Shaping an antibody against the RelE toxin

The target is RelE, the mRNA-degrading endonuclease of the RelBE toxin-antitoxin system. The site spans its N-terminal loop and strand, a neighboring strand and nearby helices.

Target sequence: MSDAFELGTAPPARRAISERLPPDIAAAAVEFITGPLLANPHRVGKALTEELTGVYSARLATNWRILYEIDEINRVVIVLDIRHRSSAYRSR

Starting antibody Fv: VH: QVQLVQSGAEVKKPGASVKVSCKASGYSSKYAFIHWVRQAPGQGLEWMGYIYLGSGDTKYNEKFKGKATMTSDTSASTAYMELSSLRSDDTAVYYCARQSLWTRAFAYWGQGTTVTVSS VL: DIVMTQSPSTLSASVGDRVTITCKASQSIYNYLAWYQQKPGKAPKLLISDASTLESGVPSRFSGSGSGTEFTLTISSLQPDDFATYFCQQYNTRRRTFGQGTKLEIK

Folding the sequences together gives this model.
Amino acid sequence: MSDAFELGTAPPARRAISERLPPDIAAAAVEFITGPLLANPHRVGKALTEELTGVYSARLATNWRILYEIDEINRVVIVLDIRHRSSAYRSR
Amino acid sequence: QVQLVQSGAEVKKPGASVKVSCKASGYSSKYAFIHWVRQAPGQGLEWMGYIYLGSGDTKYNEKFKGKATMTSDTSASTAYMELSSLRSDDTAVYYCARQSLWTRAFAYWGQGTTVTVSS
Amino acid sequence: DIVMTQSPSTLSASVGDRVTITCKASQSIYNYLAWYQQKPGKAPKLLISDASTLESGVPSRFSGSGSGTEFTLTISSLQPDDFATYFCQQYNTRRRTFGQGTKLEIK
């Protein structure tokens, strides 16, 4: 039986949800990051490489990506940002 | 809209058991971590453990292993905590609590359930 | 276990006073520290998270500071509604621990 992960969020992710994202995307993001993402963060996304080593990306609808880290020691998934797919993988 | 509603006060005799409920509502209520916190009369807050409603996974404060048993009903978004072999020093208010989207601190609390154990 | 120690245990103050409550952790908890306010017969209310972030709806006279092992809660100008017991809590680990509480009383 696997231990579930708790949710953490970084300031860019909080601003995305509260201000930047379209309302329907923000609602979908909340459902995903509080549910499926925490249940199996290693399976629902893929590990990134290069300057984004240590970061994972999961799809949110067709055009959006959720960027996150996994703190295995404290069992926390930290959502870093939610970006449009056209700019998702820049290091900043 | 997040809300935690607990079952009512209980009066029990030593040796009995009691089961307290905590019903979660609001976003992702069936995937919530529900934490239990004890407060004895005139005393501070003491973390007892949590249950994850999505799977029933639990983590207990060692102090309460054997005393408390946490279970859940995911379809009802409800957590339960059973206290066994009650003693007078189990008299306390028992709270449930959960985090928000913004912090792992306890942003939401149930109203508390008073359990009184009297000989 | 990470032990959280609050001081003072009881604090007497008057409306308008500046009040400071201290919380010490037995090891670094970075900024994973919350402050709660509790009034008699009521559930605790989250005031401050992540050491210094004011929760929505909490009056701006409340502020938090510190990191690592030492943290403070400050009320800049005490109001009648602020007489209560205050608890700090660490959430650096999955096991949470609370400070023993500080009762703020009217002088």
């Amino acid at each position: 039986m696997s231990d579930a992960f708790e949710l953490g969020t970084a300031p860019p992710a909080r601003r995305a949800i509260s201000e930047r994202l379209p309302p329907d995307i923000a609602a979908a993001a909340v459902e995903f990051i509080t549910g499926p993402l925490l249940a199996n963060p290693h399976r629902v996304g893929k590990a990134l490489t290069e300057e984004l080593t240590g970061v994972y990306s999961a799809r949110l609808a067709t055009n959006w990506r959720i960027l996150y880290e996994i703190d295995e020691i404290n069992r926390v998934v930290i959502v870093l940002d939610i970006r449009h797919r056209s700019s998702a993988y820049r290091s900043r | 809209q997040v809300q935690l509603v607990q079952s009512g006060a209980e009066v029990k005799k030593p040796g009995a058991s009691v089961k307290v409920s905590c019903k979660a509502s609001g976003y992702s209520s069936k995937y919530a971590f529900i934490h239990w916190v004890r407060q004895a009369p005139g005393q501070g807050l003491e973390w007892m453990g949590y249950i994850y409603l999505g799977s029933g996974d639990t983590k207990y404060n060692e102090k309460f292993k054997g005393k408390a048993t946490m279970t859940s009903d995911t379809s009802a978004s409800t957590a339960y905590m059973e206290l066994s072999s009650l003693r007078s020093d189990d008299t306390a208010v028992y709270y449930c609590a959960r985090q928000s989207l913004w912090t792992r601190a306890f942003a939401y609390w149930g109203q508390g359930t008073t359990v009184t154990v009297s000989s | 276990d990470i032990v959280m120690t609050q001081s003072p245990s009881t604090l007497s103050a008057s409306v308008g006073d500046r009040v400071t409550i201290t919380c010490k952790a037995s090891q670094s908890i970075y900024n994973y520290l919350a402050w709660y306010q509790q009034k008699p017969g009521k559930a605790p209310k989250l005031l401050i998270s992540d050491a210094s972030t004011l929760e929505s709806g909490v009056p701006s006279r409340f502020s938090g500071s510190g990191s690592g092992t030492e943290f403070t809660l400050t009320i800049s100008s005490l109001q009648p509604d602020d007489f209560a017991t205050y608890f700090c809590q660490q959430y650096n680990t999955r096991r949470r621990t609370f400070g023993q509480g500080t009762k703020l009383e009217i002088k």

All structures and outcomes here are computed, and none has been measured. Binder residues are marked HC (heavy chain) or LC (light chain), and unmarked residues are the target's. Numbering is sequential along each chain.

The starting design is our first incumbent, the best so far, on which each step builds and against which it is judged. Its HC loops touch the target's N-terminal stretch and helices, while LC Arg94 and LC Arg96 form salt bridges with Asp3 and Glu6.

Step 1 combines HC tryptophan 102 to threonine, HC arginine 104 to proline and LC arginine 94 to histidine. The variant is predicted to associate far less readily than the incumbent. The old side chains met Arg14, Ile17, Val76, Asp3 and Arg75. No reliable pose emerges, and the substitutions' effects cannot be separated.

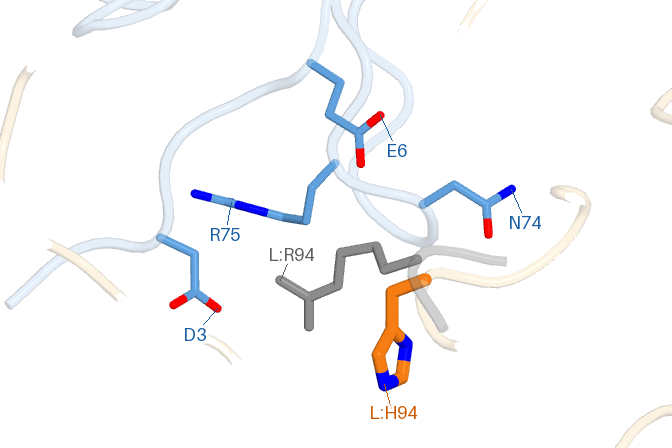
LC arginine 94 (gray) to histidine (orange), overlaid on the earlier pose, with target Asp3, Glu6, Asn74 and Arg75 (blue). Dashes in these pictures mark polar contacts in a single prediction; the text goes by what most predictions agree on, which may be fewer bonds.

In step 2, when you put in HC tyrosine 52 to tryptophan, HC tryptophan 102 to glutamine and LC arginine 96 to asparagine, predicted affinity falls sharply. The originals supplied packing against Ala4, Arg14 and Ile17, plus the Glu6 salt bridge. Losing that charge pair may contribute, but the variant cannot be placed with confidence.

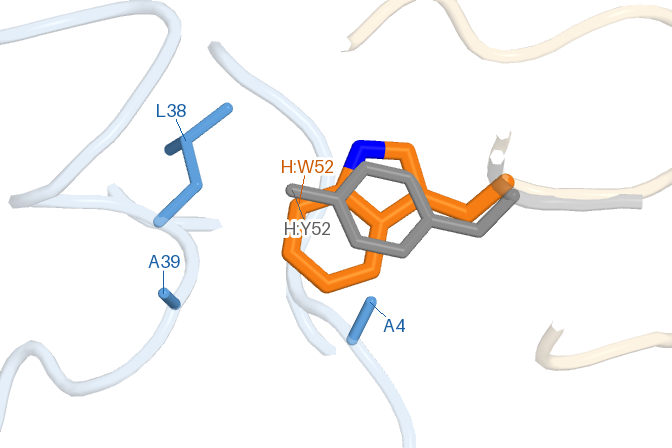
HC tyrosine 52 to tryptophan, overlaid on the earlier pose, near target Ala4, Leu38 and Ala39.

For step 3, let's talk about HC phenylalanine 33 to lysine. It badly hurts modelled binding. The ring rested against Ala4, Phe5 and Glu6, and lysine yields no dependable pose. Even with an acid nearby, burying a flexible, charged chain here is probably costly.

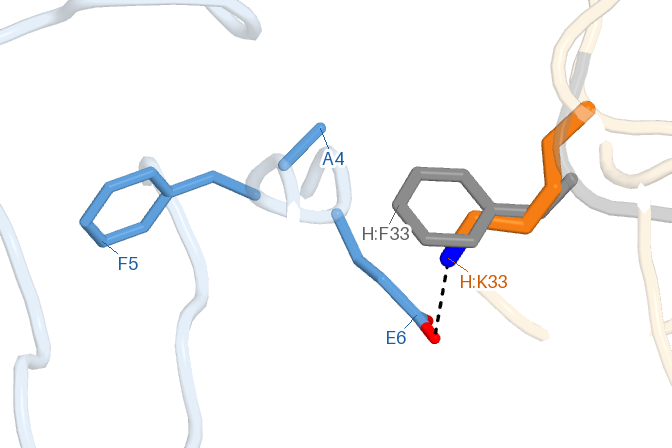
HC phenylalanine 33 to lysine, with target Ala4, Phe5 and Glu6.

In step 4, it seems that HC tyrosine 27 to serine is unfavorable to predicted binding. Tyrosine lay against Val30, which serine hardly reaches. This hydrophobic spot on the helix apparently benefits from a larger cover.

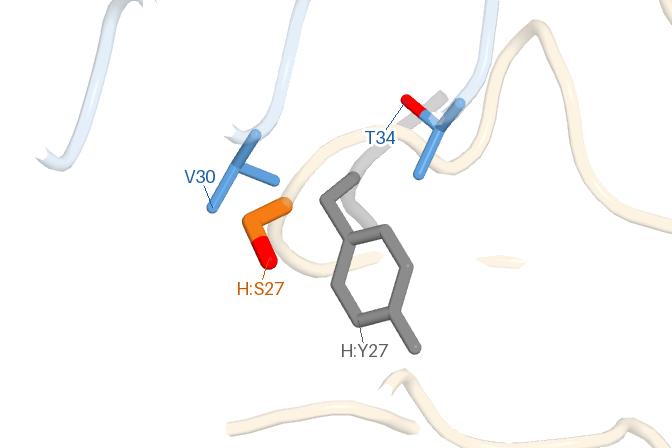
HC tyrosine 27 to serine, with target Val30 and Thr34.

Per the model, step 5, HC phenylalanine 33 to histidine, probably boosts affinity. Where phenylalanine only packed, histidine stays against Glu6 and hydrogen-bonds to the Phe5 backbone. HC Tyr52 also gains Leu38 packing and a bond to the Gly35 backbone. A polar ring seems to suit this exposed main chain, and the variant becomes the incumbent.

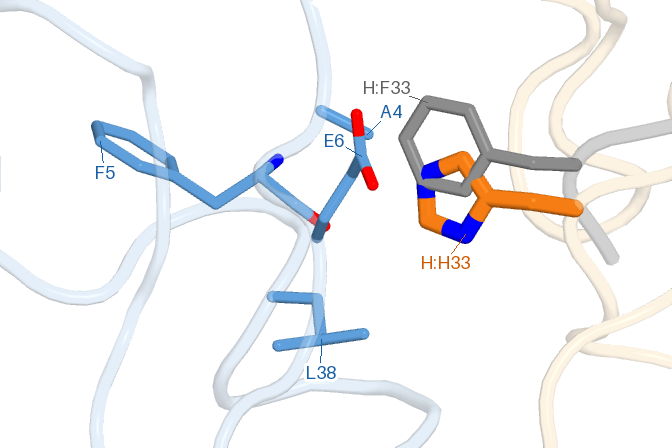
HC phenylalanine 33 to histidine, with target Ala4, Phe5, Glu6 and Leu38.

Step 6, LC asparagine 92 to tyrosine, gives a variant expected to associate more readily, and it is carried forward. Both side chains merely graze Asn74, so local contacts do not explain the gain. Elsewhere, HC Asp57 picks up Ser2 packing and a hydrogen bond to the Asp3 backbone.

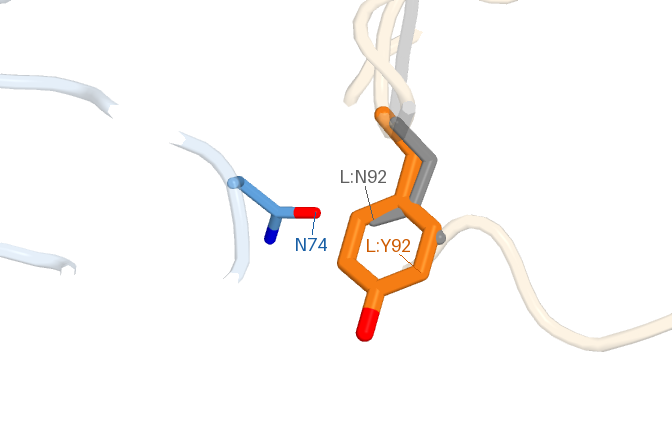
LC asparagine 92 to tyrosine, beside target Asn74.

When you introduce HC leucine 101 to arginine in step 7, computed affinity drops steeply. Leucine touched Val30 while its backbone hydrogen-bonded to Thr9. Arginine gives no convincing pose, plausibly because its long, charged side chain fits poorly against a nonpolar surface.

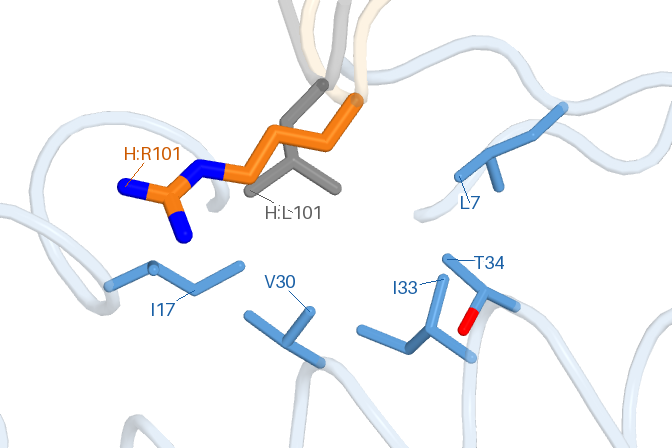
HC leucine 101 to arginine, among target Leu7, Ile17, Val30 and Ile33.

Step 8 brings us to HC histidine 33 to proline. It greatly weakens predicted binding. The Phe5 backbone bond and Glu6 packing vanish, and proline finds no lasting contact. HC Tyr52 also trades its bonds to the Thr34 and Gly35 backbone for one to the Glu6 backbone. Proline cannot donate a hydrogen bond and may distort the loop.

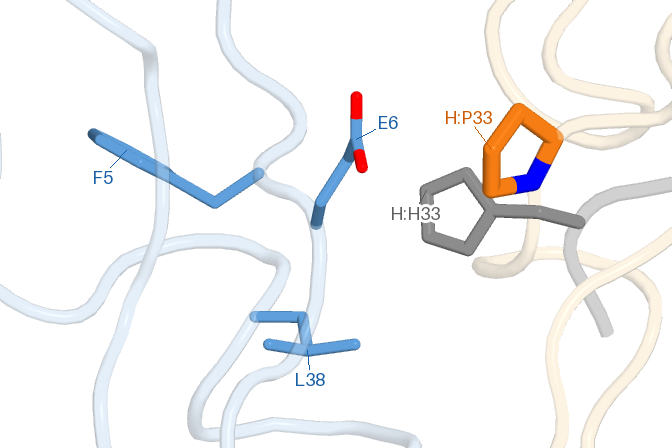
HC histidine 33 to proline, with target Phe5, Glu6 and Leu38.

Step 9 joins HC aspartate 57 to serine, HC tryptophan 102 to glycine and LC arginine 94 to glutamine. The set appears favorable to modelled binding and becomes the incumbent. LC Gln94 gives up the Asp3 salt bridge, but hydrogen-bonds to the backbones of Ala4 and Arg75 and leans on Glu6. Being neutral, it may also relieve repulsion from Arg75.

Meanwhile, HC Ser57 loses aspartate's bonds to Ser2, Asp3 and Ala4, and HC Gly102 loses tryptophan's packing against Arg14 and Ile17. HC Tyr50 now engages Ala4, and HC Lys59 meets Asp3. No single substitution can take the credit.

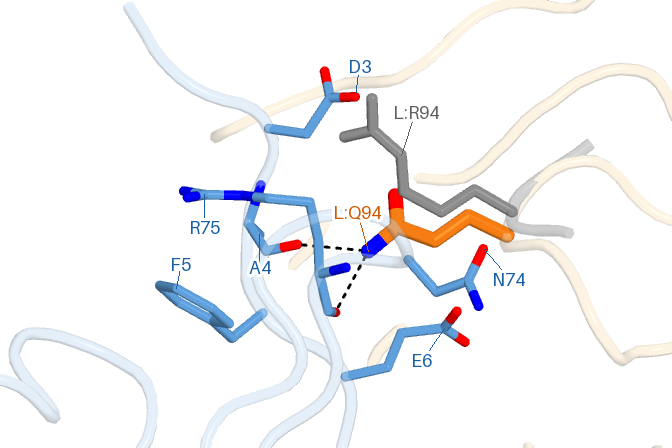
LC arginine 94 to glutamine, with target Asp3, Ala4, Glu6 and Arg75.

By the model's estimate, step 10, HC serine 28 to leucine with HC tyrosine 50 to leucine and LC glutamine 94 to asparagine, probably lowers affinity greatly. The originals hydrogen-bonded to Thr34 and the Ala4 and Arg75 backbones. Leucine side chains cannot do that, and asparagine may fall short, though without a trustworthy pose this is conjecture.

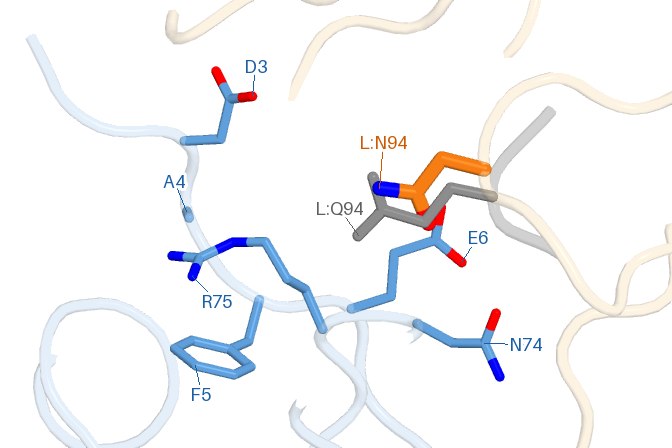
LC glutamine 94 to asparagine, with target Ala4, Glu6 and Arg75.

Step 11, HC tyrosine 52 to asparagine, yields a variant predicted to associate less readily. Tyrosine spanned Ala4 and Leu38 and bonded to the Thr34 backbone. Asparagine, probably too short, holds no stable contact, and HC Tyr50 stops packing against Ala4.

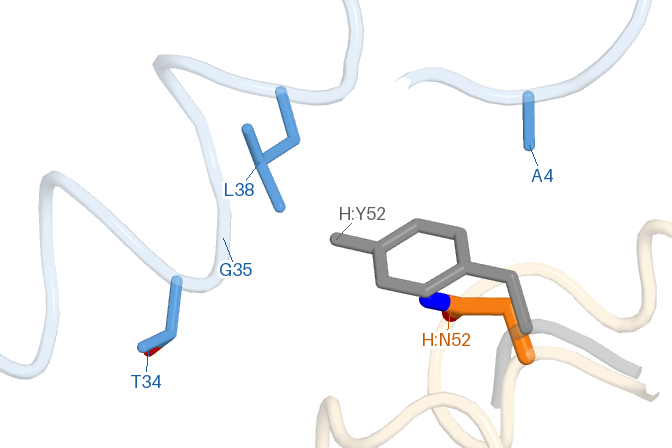
HC tyrosine 52 to asparagine, with target Ala4, Thr34, Gly35 and Leu38.

When you change HC tyrosine 31 to asparagine in step 12, computed affinity roughly holds. Either residue rests against Thr34 and Gly35, so the ring seems dispensable. With no gain, the incumbent keeps tyrosine.

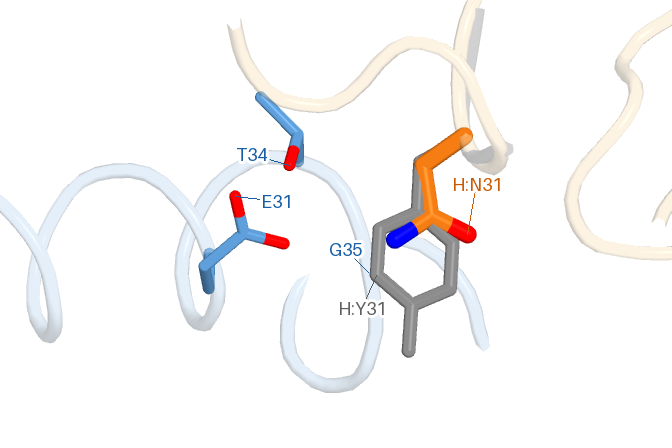
HC tyrosine 31 to asparagine, with target Glu31, Thr34 and Gly35.

For step 13, let's consider LC arginine 96 to tyrosine. It severely hurts predicted binding. The Glu6 salt bridge becomes a hydrogen bond, and HC Gln99 and HC Arg104 lose their hold on Leu7. New hydrogen bonds elsewhere do not compensate, suggesting that arginine's charge pairing helps seat the binder along the strand.

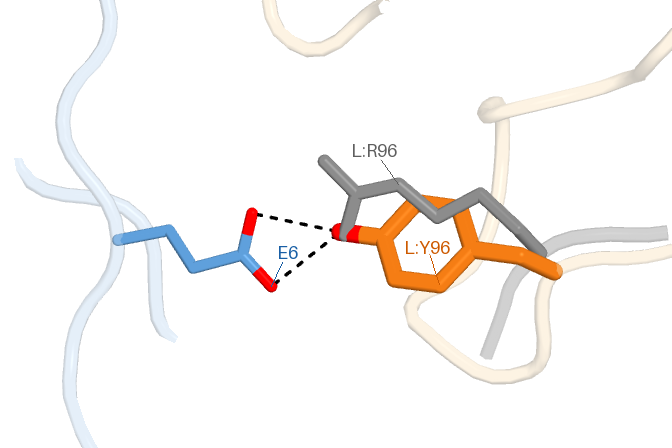
LC arginine 96 to tyrosine, beside target Glu6.

Step 14 makes HC serine 57 to glutamate, HC leucine 101 to lysine and HC glycine 102 to leucine together, which seems highly unfavorable to modelled binding. No clear pose results. Of the originals, only HC Leu101 made firm contact, with Thr9 and Val30. A charge there is the natural suspect after step 7, though it is not isolated here.

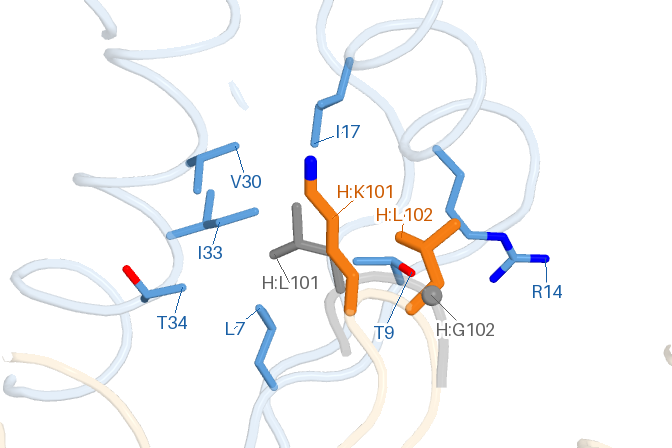
HC leucine 101 to lysine and HC glycine 102 to leucine, overlaid on the earlier pose, near target Thr9, Arg14 and Val30.

Per the model, step 15, HC serine 28 to threonine with HC glutamine 99 to arginine and LC arginine 96 to lysine, probably cuts affinity sharply. HC Arg99 keeps the Leu7 backbone bond and adds a Glu6 salt bridge, but LC Lys96 leaves Glu6 for Asn74. The pose shifts, and HC residues 27, 28 and 31 lose contacts with Val30, Thr34 and Gly35. Gains on the strand apparently cannot repay losses on the helix.

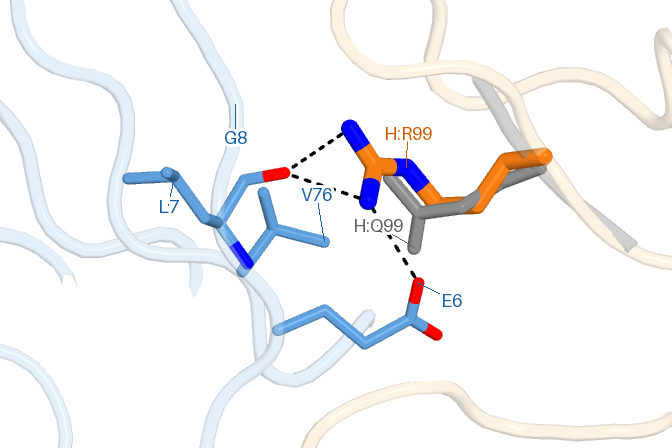
HC glutamine 99 to arginine, with the old binder overlaid on the new pose, near target Glu6, Leu7 and Val76.

Step 16, HC serine 57 to arginine, gives a variant expected to associate about as readily as the incumbent. Serine only brushed the N-terminal loop. Arginine reaches Ala4 but approaches the like-charged Arg75, and the effects may cancel. Serine stays.

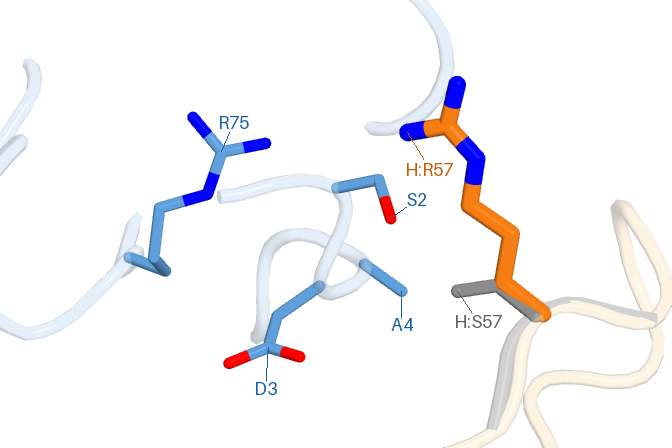
HC serine 57 to arginine, with target Ser2, Asp3, Ala4 and Arg75.

In step 17, when you combine HC tyrosine 52 to asparagine, LC tyrosine 92 to histidine and LC arginine 96 to isoleucine, predicted affinity plunges. The pose is uncertain. LC Tyr92 scarcely met Asn74, so the likelier causes are losing the ring against Ala4 and Leu38 and the charge facing Glu6, echoing steps 11 and 13.

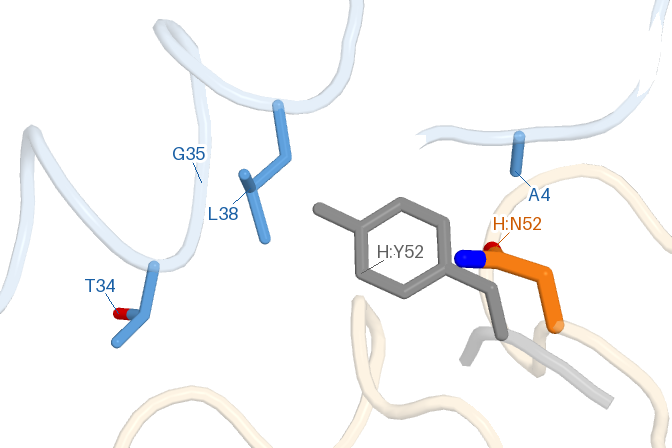
HC tyrosine 52 to asparagine, near target Ala4, Thr34, Gly35 and Leu38.

For step 18, let's talk about HC tyrosine 52 to methionine. It greatly harms computed binding. Methionine retains the Leu38 contact but loses the Ala4 packing and Thr34 backbone bond, so hydrophobicity alone seems insufficient. The contacts do not explain why it fares worse than asparagine.

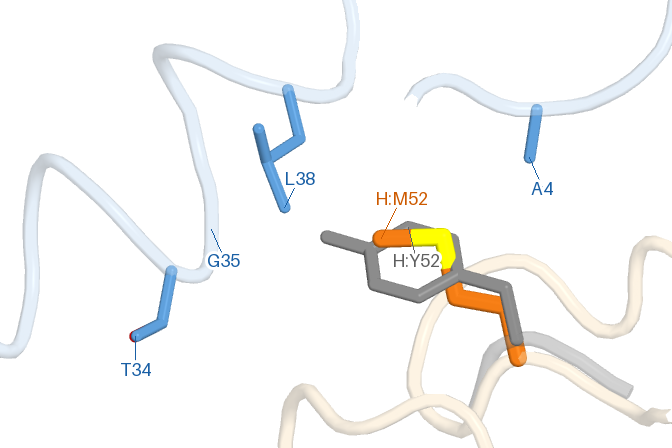
HC tyrosine 52 to methionine, with target Ala4, Thr34, Gly35 and Leu38.

The best design is the incumbent from step 9, carrying HC His33, HC Ser57, HC Gly102, LC Tyr92 and LC Gln94. Its interface is confidently modelled, and it is predicted to bind far better than the start.

Final sequence: VH: QVQLVQSGAEVKKPGASVKVSCKASGYSSKYAHIHWVRQAPGQGLEWMGYIYLGSGSTKYNEKFKGKATMTSDTSASTAYMELSSLRSDDTAVYYCARQSLGTRAFAYWGQGTTVTVSS VL: DIVMTQSPSTLSASVGDRVTITCKASQSIYNYLAWYQQKPGKAPKLLISDASTLESGVPSRFSGSGSGTEFTLTISSLQPDDFATYFCQQYYTQRRTFGQGTKLEIK

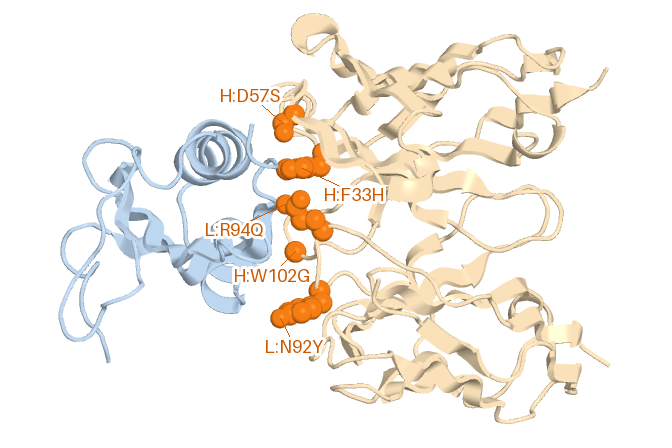
The whole final complex, with the target pale blue, the binder pale orange and the substituted side chains as orange spheres.

The predictions favor a binder that hydrogen-bonds to RelE's exposed backbone: HC His33 to Phe5, HC Gln99 to Leu7, HC Tyr50 to Ala4, and LC Gln94 to Ala4 and Arg75. Of these, only the histidine's benefit is isolated. They also favor arginine at LC 96 facing Glu6, supported by HC Arg104, while HC Lys59 pairs with Asp3. Toward the helix, they favor tyrosine at HC 52 for both ring and hydroxyl, and nonpolar bulk at HC 27 and HC 101 over Val30.

HC 31 and HC 57 tolerate some variety, and HC 102 can be small, at least alongside the other step 9 substitutions. The predictions argue against lysine or proline at HC 33, positive charge at HC 101, shrinking HC 27, removing the ring at HC 52 and neutralizing LC 96.